The target is a Cro/Cl family transcriptional regulator from sulfur-oxidizing symbionts.

Target sequence: MNNRPVLNESLAKAVDLAGGQTNLAKLIGKRQGDIWAWLFRTGVVPTEFLVPIEEAVGHKVTIRELAVGQPGDEEVELLAAANQ

Starting minibinder: SDALKEEVLESIADAHLEGYTEDEVVDQIVFLLEDNGVKQVKKNRKAFEKALRKRLKNIIKDLKKAKSDDDKEKLVEKFVSKEELVGFFSDLLQ

Modelled complex:
Amino acid sequence: MNNRPVLNESLAKAVDLAGGQTNLAKLIGKRQGDIWAWLFRTGVVPTEFLVPIEEAVGHKVTIRELAVGQPGDEEVELLAAANQ
Amino acid sequence: SDALKEEVLESIADAHLEGYTEDEVVDQIVFLLEDNGVKQVKKNRKAFEKALRKRLKNIIKDLKKAKSDDDKEKLVEKFVSKEELVGFFSDLLQ
């Protein structure tokens, strides 16, 4: 079981939307190991890949969300409401 | 496939050069194999990880002995060879 913490939750969402780390990597011209490192070692998507990732996932994850590493405010607000 | 085996070996060498821990290398390679539909990982995750860690120690030991980028490339070419790949995957299938 992989218990390694995700350092960029927006990228994790993009990976899920693309159908896996290998699939996302192919869509942007990189290798699975690059995606893995951005998720689990650095938490940082290099600037040149922000637009390609957003395009690869049909704009369901934005360049702002990828750069910040967190989903937008709407998702945070929904989670806060559910905890009441 | 031979392309997946080559990517596995290249990923191990790259991770070693970047200073990954053994646990990080194992985790990355497990994700790579699962993404590519290798069912042996899904069926027996713990036994697969144990076999992978055993092989990684030998590979990393040899990589630490390499003194130049040329020596590291020769080591990667050796791991791409059919003999090393057969041993590596045969143990993982046990």
């Amino acid at each position: 079981m992989n218990n390694r913490p995700v350092l960029n939750e927006s990228l994790a969402k993009a990976v899920d939307l693309a159908g896996g780390q290998t699939n996302l990597a192919k869509l942007i011209g990189k290798r699975q190991g690059d995606i893995w490192a951005w998720l689990f070692r650095t938490g940082v998507v290099p600037t040149e890949f922000l637009v390609p990732i957003e395009e690869a996932v049909g704009h369901k994850v934005t360049i702002r969300e990828l750069a910040v590493g967190q989903p937008g405010d709407e998702e945070v607000e929904l989670l806060a409401a559910a905890n009441q | 496939s031979d392309a997946l085996k080559e990517e596995v070996l290249e990923s191990i060498a790259d991770a070693h050069l970047e200073g990954y821990t053994e646990d990080e290398v194992v985790d990355q390679i497990v994700f790579l194999l699962e993404d590519n539909g290798v069912k042996q990982v899904k069926k027996n995750r713990k036994a697969f990880e144990k076999a992978l860690r055993k092989r990684l120690k030998n590979i990393i030991k040899d990589l630490k002995k390499a003194k130049s980028d040329d020596d590291k490339e020769k080591l990667v070419e050796k791991f791409v060879s059919k003999e090393e790949l057969v041993g590596f995957f045969s143990d993982l299938l046990q």

All structures and binding effects described here are computed rather than measured.

The substitution Asp14→Glu in the binder leaves the score essentially level. Asp14, in helix 1, forms a salt bridge with the target's Arg31, and glutamate, one methylene longer, forms the same bridge. The flexible arginine can apparently meet a carboxylate at either length. The starting design remains the parent, the best design so far, on which the next variant is built.

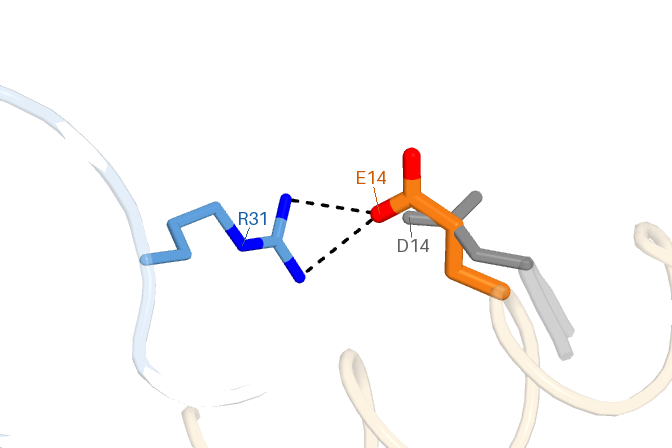
Asp14→Glu beside the target's Arg31, with the old side chain in gray, the new one in orange and target residues in blue. The close-ups each come from a single predicted structure, whose polar contacts are dashed; only those that persist from model to model count as bonds in the text.

Glu10→Lys + Asp35→Asn has a large negative predicted effect. In the parent, Glu10 only grazes the target's Arg31, while Asp35, in helix 2, lies against the target's Gln21 and Thr22 and hydrogen-bonds to their backbone and to the Thr22 side chain. The variant cannot be placed reliably on the target. Lysine could repel Arg31 and asparagine could weaken the hydrogen bonds, but this pair does not separate the two effects.

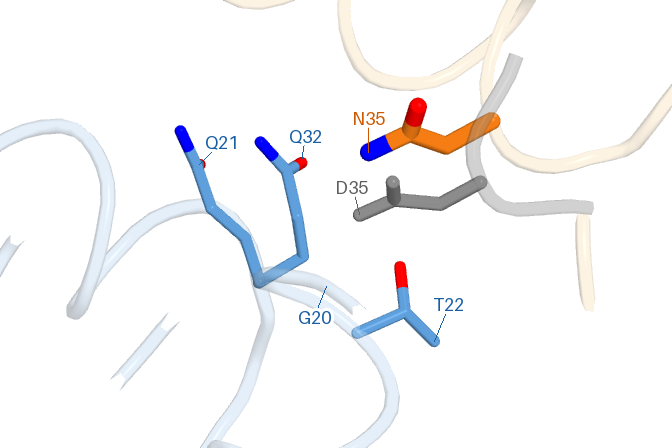
Asp35→Asn with the target's Gly20, Gln21, Thr22 and Gln32.

Gln28→Trp is inferior by the score. Gln28, in helix 2, hydrogen-bonds to the backbone of the target's Gln32 and rests against Gly33 and Trp36. With tryptophan, no dependable model of the complex emerges. The rigid indole probably cannot reproduce the polar contact of the slender amide in this space.

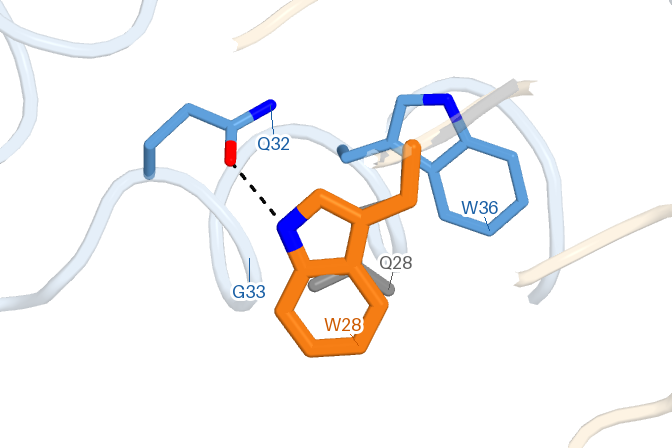
Gln28→Trp with the target's Gln32, Gly33 and Trp36.

Asp35→Asn on its own is far inferior to the parent, so this substitution is enough for a large predicted loss without Lys10. The binding geometry again becomes uncertain, although asparagine is nearly the same shape as aspartate. The target's Gln21 and Thr22 lie at the start of a helix, where exposed backbone NH groups typically welcome a negative charge. A neutral amide is likely a poor replacement there.

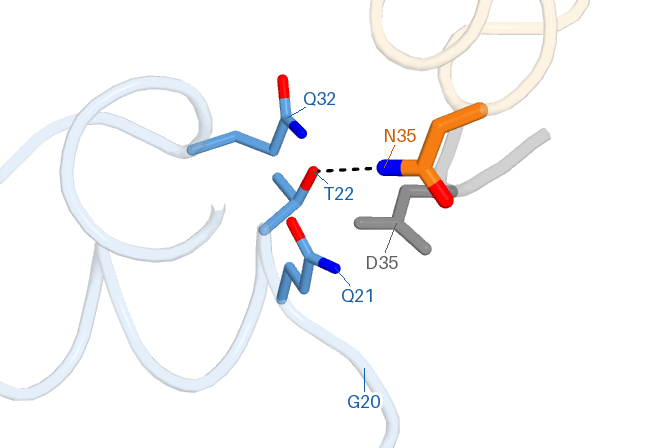
Asp35→Asn with Gly20, Gln21, Thr22 and Gln32 of the target.

For Leu32→His + Arg45→Asn, the predicted effect is negative. In the parent, Leu32 of helix 2 lies against the target's Gln32, and Arg45 of helix 4 makes only glancing contact with Met1. The variant has no well-defined placement. Exchanging an aliphatic side chain for a polar ring may spoil the fit at Gln32, but the shortening at position 45 could also contribute.

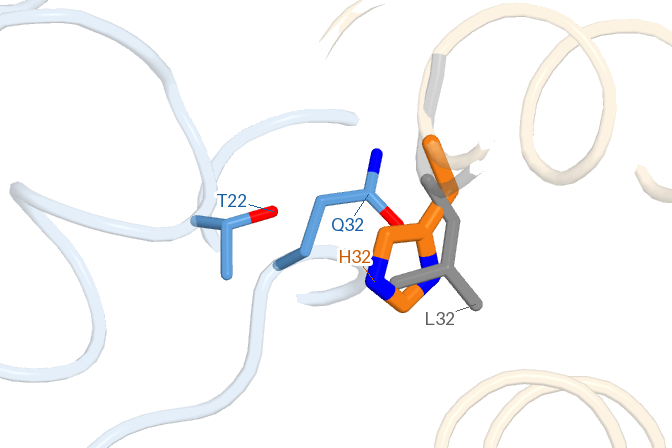
Leu32→His with the target's Thr22 and Gln32.

Asp35→Ser is far inferior by the score. In place of the aspartate's hydrogen bonds to the target's Gln21 and Thr22, the model offers no trustworthy interface. Serine can hydrogen-bond, but it is short and uncharged. Together with the asparagine result, this suggests that the site needs a carboxylate and that polarity alone is insufficient.

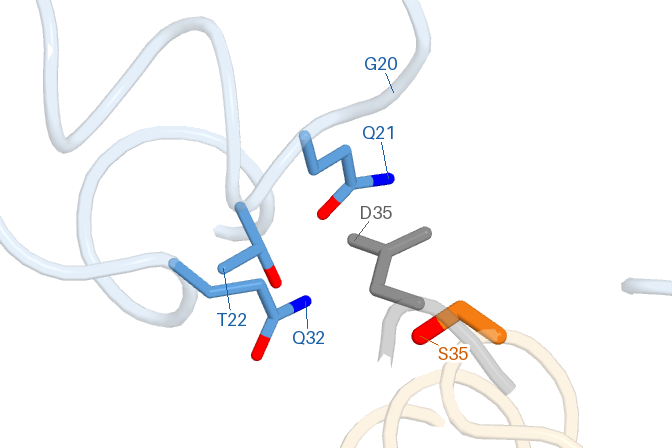
Asp35→Ser with the target's Gly20, Gln21, Thr22 and Gln32.

The predicted effect of Leu32→Trp is negative. Leucine fits against the target's Gln32, whereas the tryptophan variant settles into no reliable arrangement. Both rings tried here may suit the space less well than a compact, branched side chain, though only tryptophan is tested alone. The starting design is still the parent.

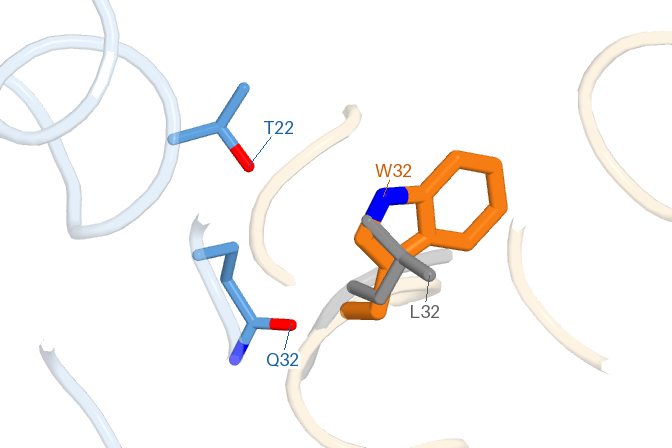
Leu32→Trp with the target's Thr22 and Gln32.

Phe31→Asp is far superior by the score. Phe31, in helix 2, contacts the target's Asn2, Gln21, Trp36 and Phe40. Aspartate gives up Gln21 and Phe40 but stays against Asn2 and Trp36, hydrogen-bonding to both side chains and to the Asn2 backbone. Nearby, the binder's Asp27 settles against Asn2 and Arg4, and its Glu34 hydrogen-bonds to the backbone of Met1, while its Glu24 loses a salt bridge to Arg4.

Despite its aromatic residues, this patch offers several polar groups. A smaller, polar side chain plausibly suits them better and leaves room for the target's N-terminus to approach. This variant becomes the parent.

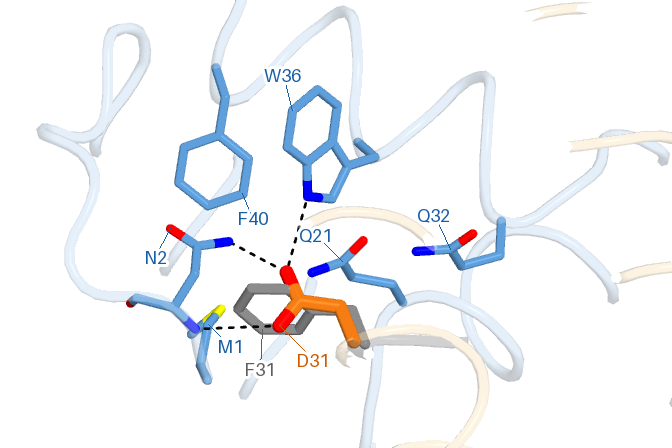
Phe31→Asp with the target's Met1, Asn2, Gln21, Gln32, Trp36 and Phe40.

Val8→Ala + Asp14→Glu has a positive predicted effect. Position 8, in helix 1, has no persistent target contact as either residue, and position 14 keeps its salt bridge to Arg31. Elsewhere, the binder's Asp31 gains a hydrogen bond to Gln21, and its Asp27 loses packing against Arg4. Glu14 alone was neutral in the starting design, which hints at a role for alanine, a good helix former, but Ala8 is not tested alone and the parent has since changed. Both substitutions are carried forward.

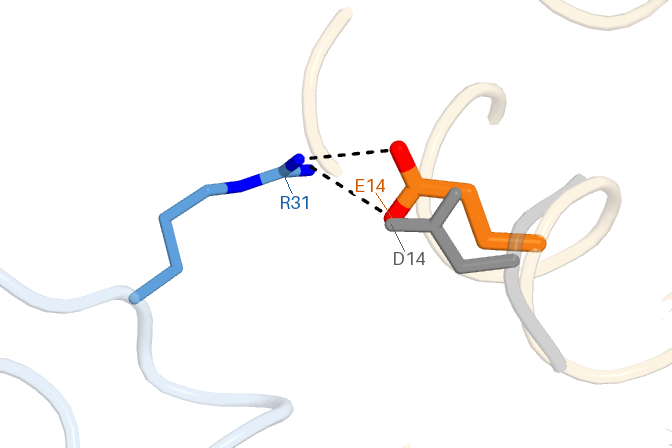
Asp14→Glu with the target's Arg31.

Asn58→Arg makes no appreciable difference to the score. Neither side chain at this position in helix 4 holds a contact with the target, so the added length and charge find no partner there. The parent keeps Asn58.

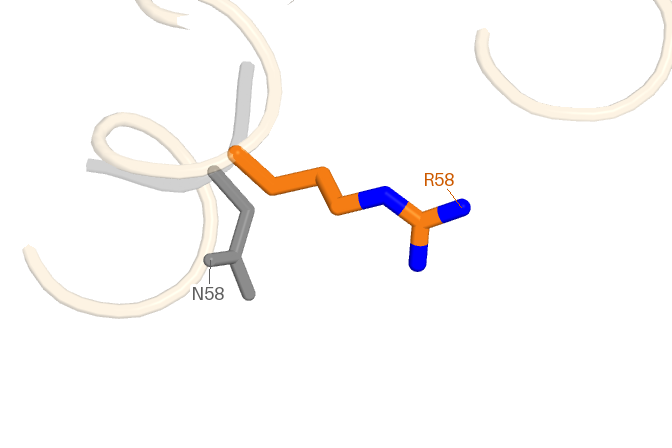
Asn58→Arg, with no target residue near enough to be drawn.

His16→Leu is superior to the parent by the score. Neither residue at this helix 1 position stays in contact with the target, and the only interface change is that the binder's Arg45 no longer rests against Asn2. The contacts do not explain the gain. Leucine may stabilize the binder's own helix or its internal packing. This variant is the new parent.

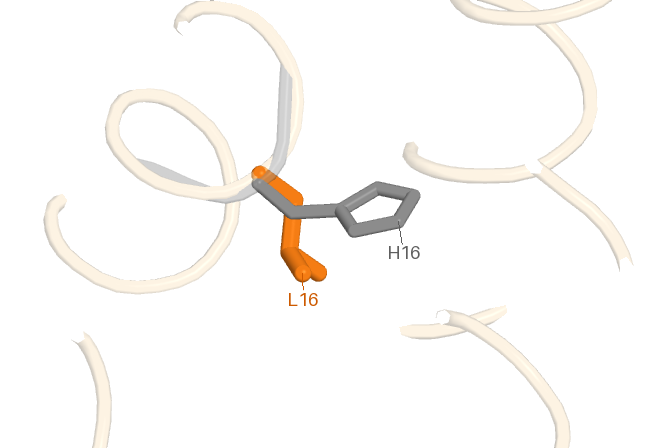
His16→Leu, with no target residue within drawing range.

With Glu10→Asp + Glu18→Tyr, the predicted effect is neutral. In this parent, Glu10 forms a salt bridge with the target's Arg31, and the shorter aspartate preserves it. Position 18 merely brushes the target's Arg41, whether as glutamate or tyrosine. As at position 14, Arg31 seems to accept either acid. Neither substitution is kept.

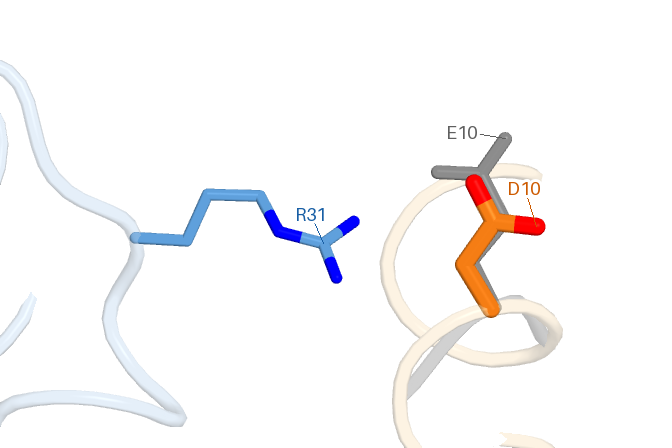
Glu10→Asp with the target's Arg31.

Gln28→Thr + Asp31→Tyr is far inferior by the score. Threonine still touches the target's Trp36 but loses the hydrogen bond to the Gln32 backbone. Tyrosine contacts Asn2, Gln21, Trp36 and Phe40, much as phenylalanine did, and keeps a hydrogen bond to Asn2 while losing those to Gln21 and Trp36. The binder's Asp27 and Asp35 lose contact with Asn2 and Gly20, respectively, and its Glu14 comes close to the like-charged Asp34 of the target. The result fits the idea that a ring is unwelcome at position 31, although Thr28 may share responsibility.

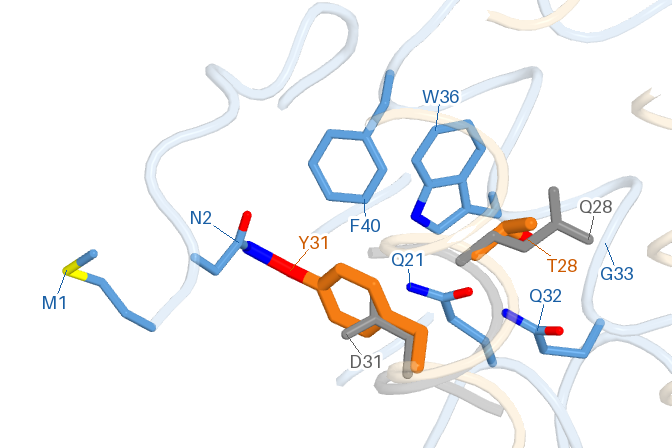
Gln28→Thr + Asp31→Tyr with the target's Met1, Asn2, Gln21, Gln32, Gly33, Trp36 and Phe40.

Tyr20→Trp + Gln28→Leu has a negative predicted effect. Tyr20, in a binder loop, lies against the target's Trp36 and Arg41, and tryptophan extends this contact to Ala37. Leucine keeps position 28 against Trp36, but its side chain cannot hydrogen-bond to the Gln32 backbone. The binder's Ser11 gains a hydrogen bond to the Gly33 backbone, its Arg45 loses packing against Met1, and its Glu14 again approaches the target's Asp34. The lost glutamine bond and the charge repulsion may outweigh the added contacts, but neither substitution is tested alone.

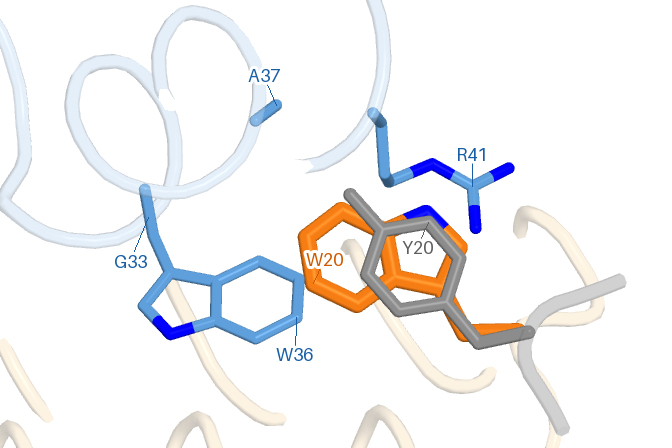
Tyr20→Trp with the target's Gly33, Trp36, Ala37 and Arg41.

Glu14→Ile + Asp35→Glu scores about level with the parent. Isoleucine loses the salt bridge to the target's Arg31 and makes no lasting contact. Glutamate at position 35 retains the backbone hydrogen bonds to Gln21 and Thr22, and trades packing on Thr22 for a hydrogen bond to its side chain. The contrast with asparagine and serine supports the inference that charge matters more than length here. The bridge from position 14 may be dispensable, or its loss may be offset by Glu35. The parent is unchanged.

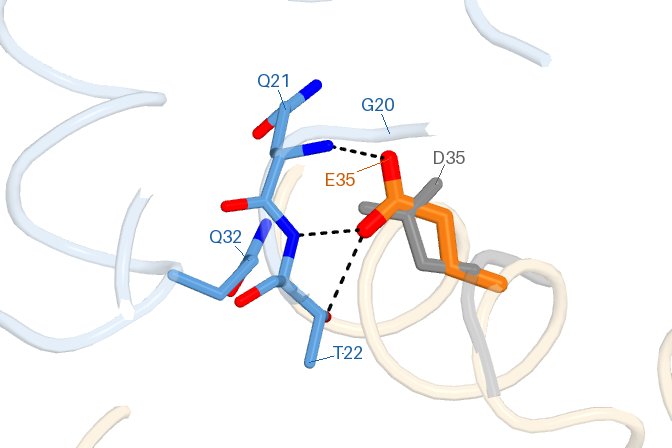
Asp35→Glu with the target's Gly20, Gln21, Thr22 and Gln32.

The predicted effect of Asp31→Gln is negligible. Aspartate hydrogen-bonds to the target's Asn2, Gln21 and Trp36, whereas glutamine only rests against Gln21. The binder's Gln28 gains contact with Gly33, while its Asp27 loses Asn2 and its Asp35 loses packing on Gly20 and Gln21. Since the score holds without those hydrogen bonds, the earlier gain at position 31 may owe more to removing the aromatic ring than to adding a carboxylate. The parent keeps Asp31.

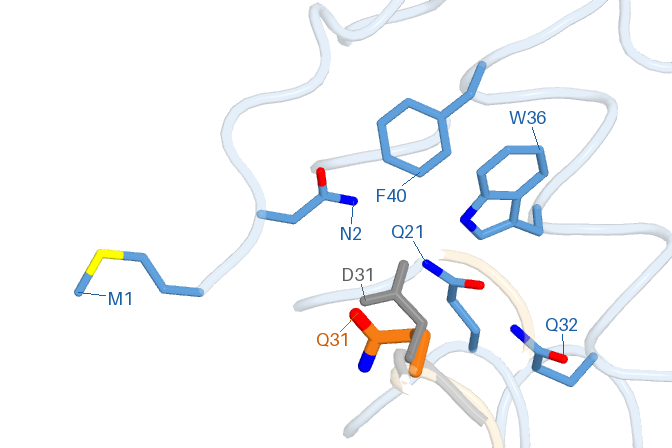
Asp31→Gln with the target's Met1, Asn2, Gln21, Gln32, Trp36 and Phe40.

The best design overall carries Val8→Ala + Asp14→Glu + His16→Leu + Phe31→Asp. It is far superior to the starting design by the score, and its interface is modelled with confidence.

Final sequence: SDALKEEALESIAEALLEGYTEDEVVDQIVDLLEDNGVKQVKKNRKAFEKALRKRLKNIIKDLKKAKSDDDKEKLVEKFVSKEELVGFFSDLLQ

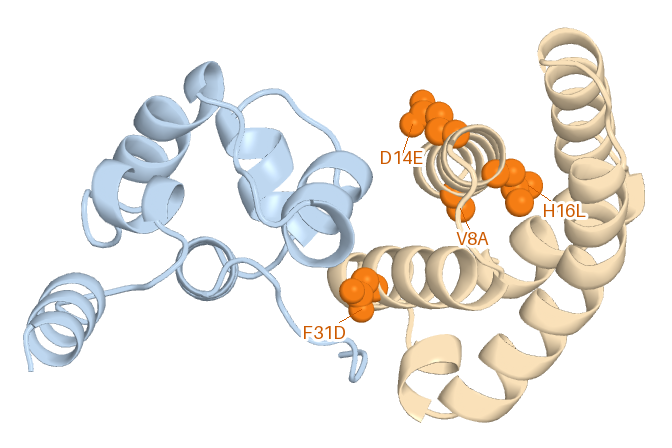
The final complex, with the target in pale blue, the binder in pale orange and the side chains that differ from the start as orange spheres.

Against this target, the predictions favor a binder whose helix 2 carries the interface with mostly polar side chains. Position 35 needs a carboxylate facing the backbone of the target's Gln21 and Thr22. Position 31 does best with a polar, nonaromatic residue, aspartate or glutamine. Glutamine at 28, bonded to the target's Gln32 backbone, and leucine at 32, against that residue's side chain, are not bettered by any variant tried.

Around this core, the modelled binder sets Tyr20 and Glu24 against the target's Trp36 and Arg41, pairs Asp27 with Arg4, hydrogen-bonds Asn36 to Thr22, and holds the Met1 backbone with Glu34 and Arg45, though none of these positions is tested alone. Acids of either length at 10 and 14 complement the target's Arg31, and Ala8 and Leu16 accompany predicted gains from outside the interface. The predictions argue against neutralizing position 35, placing an aromatic ring at 31, or introducing tryptophan at 28 or 32.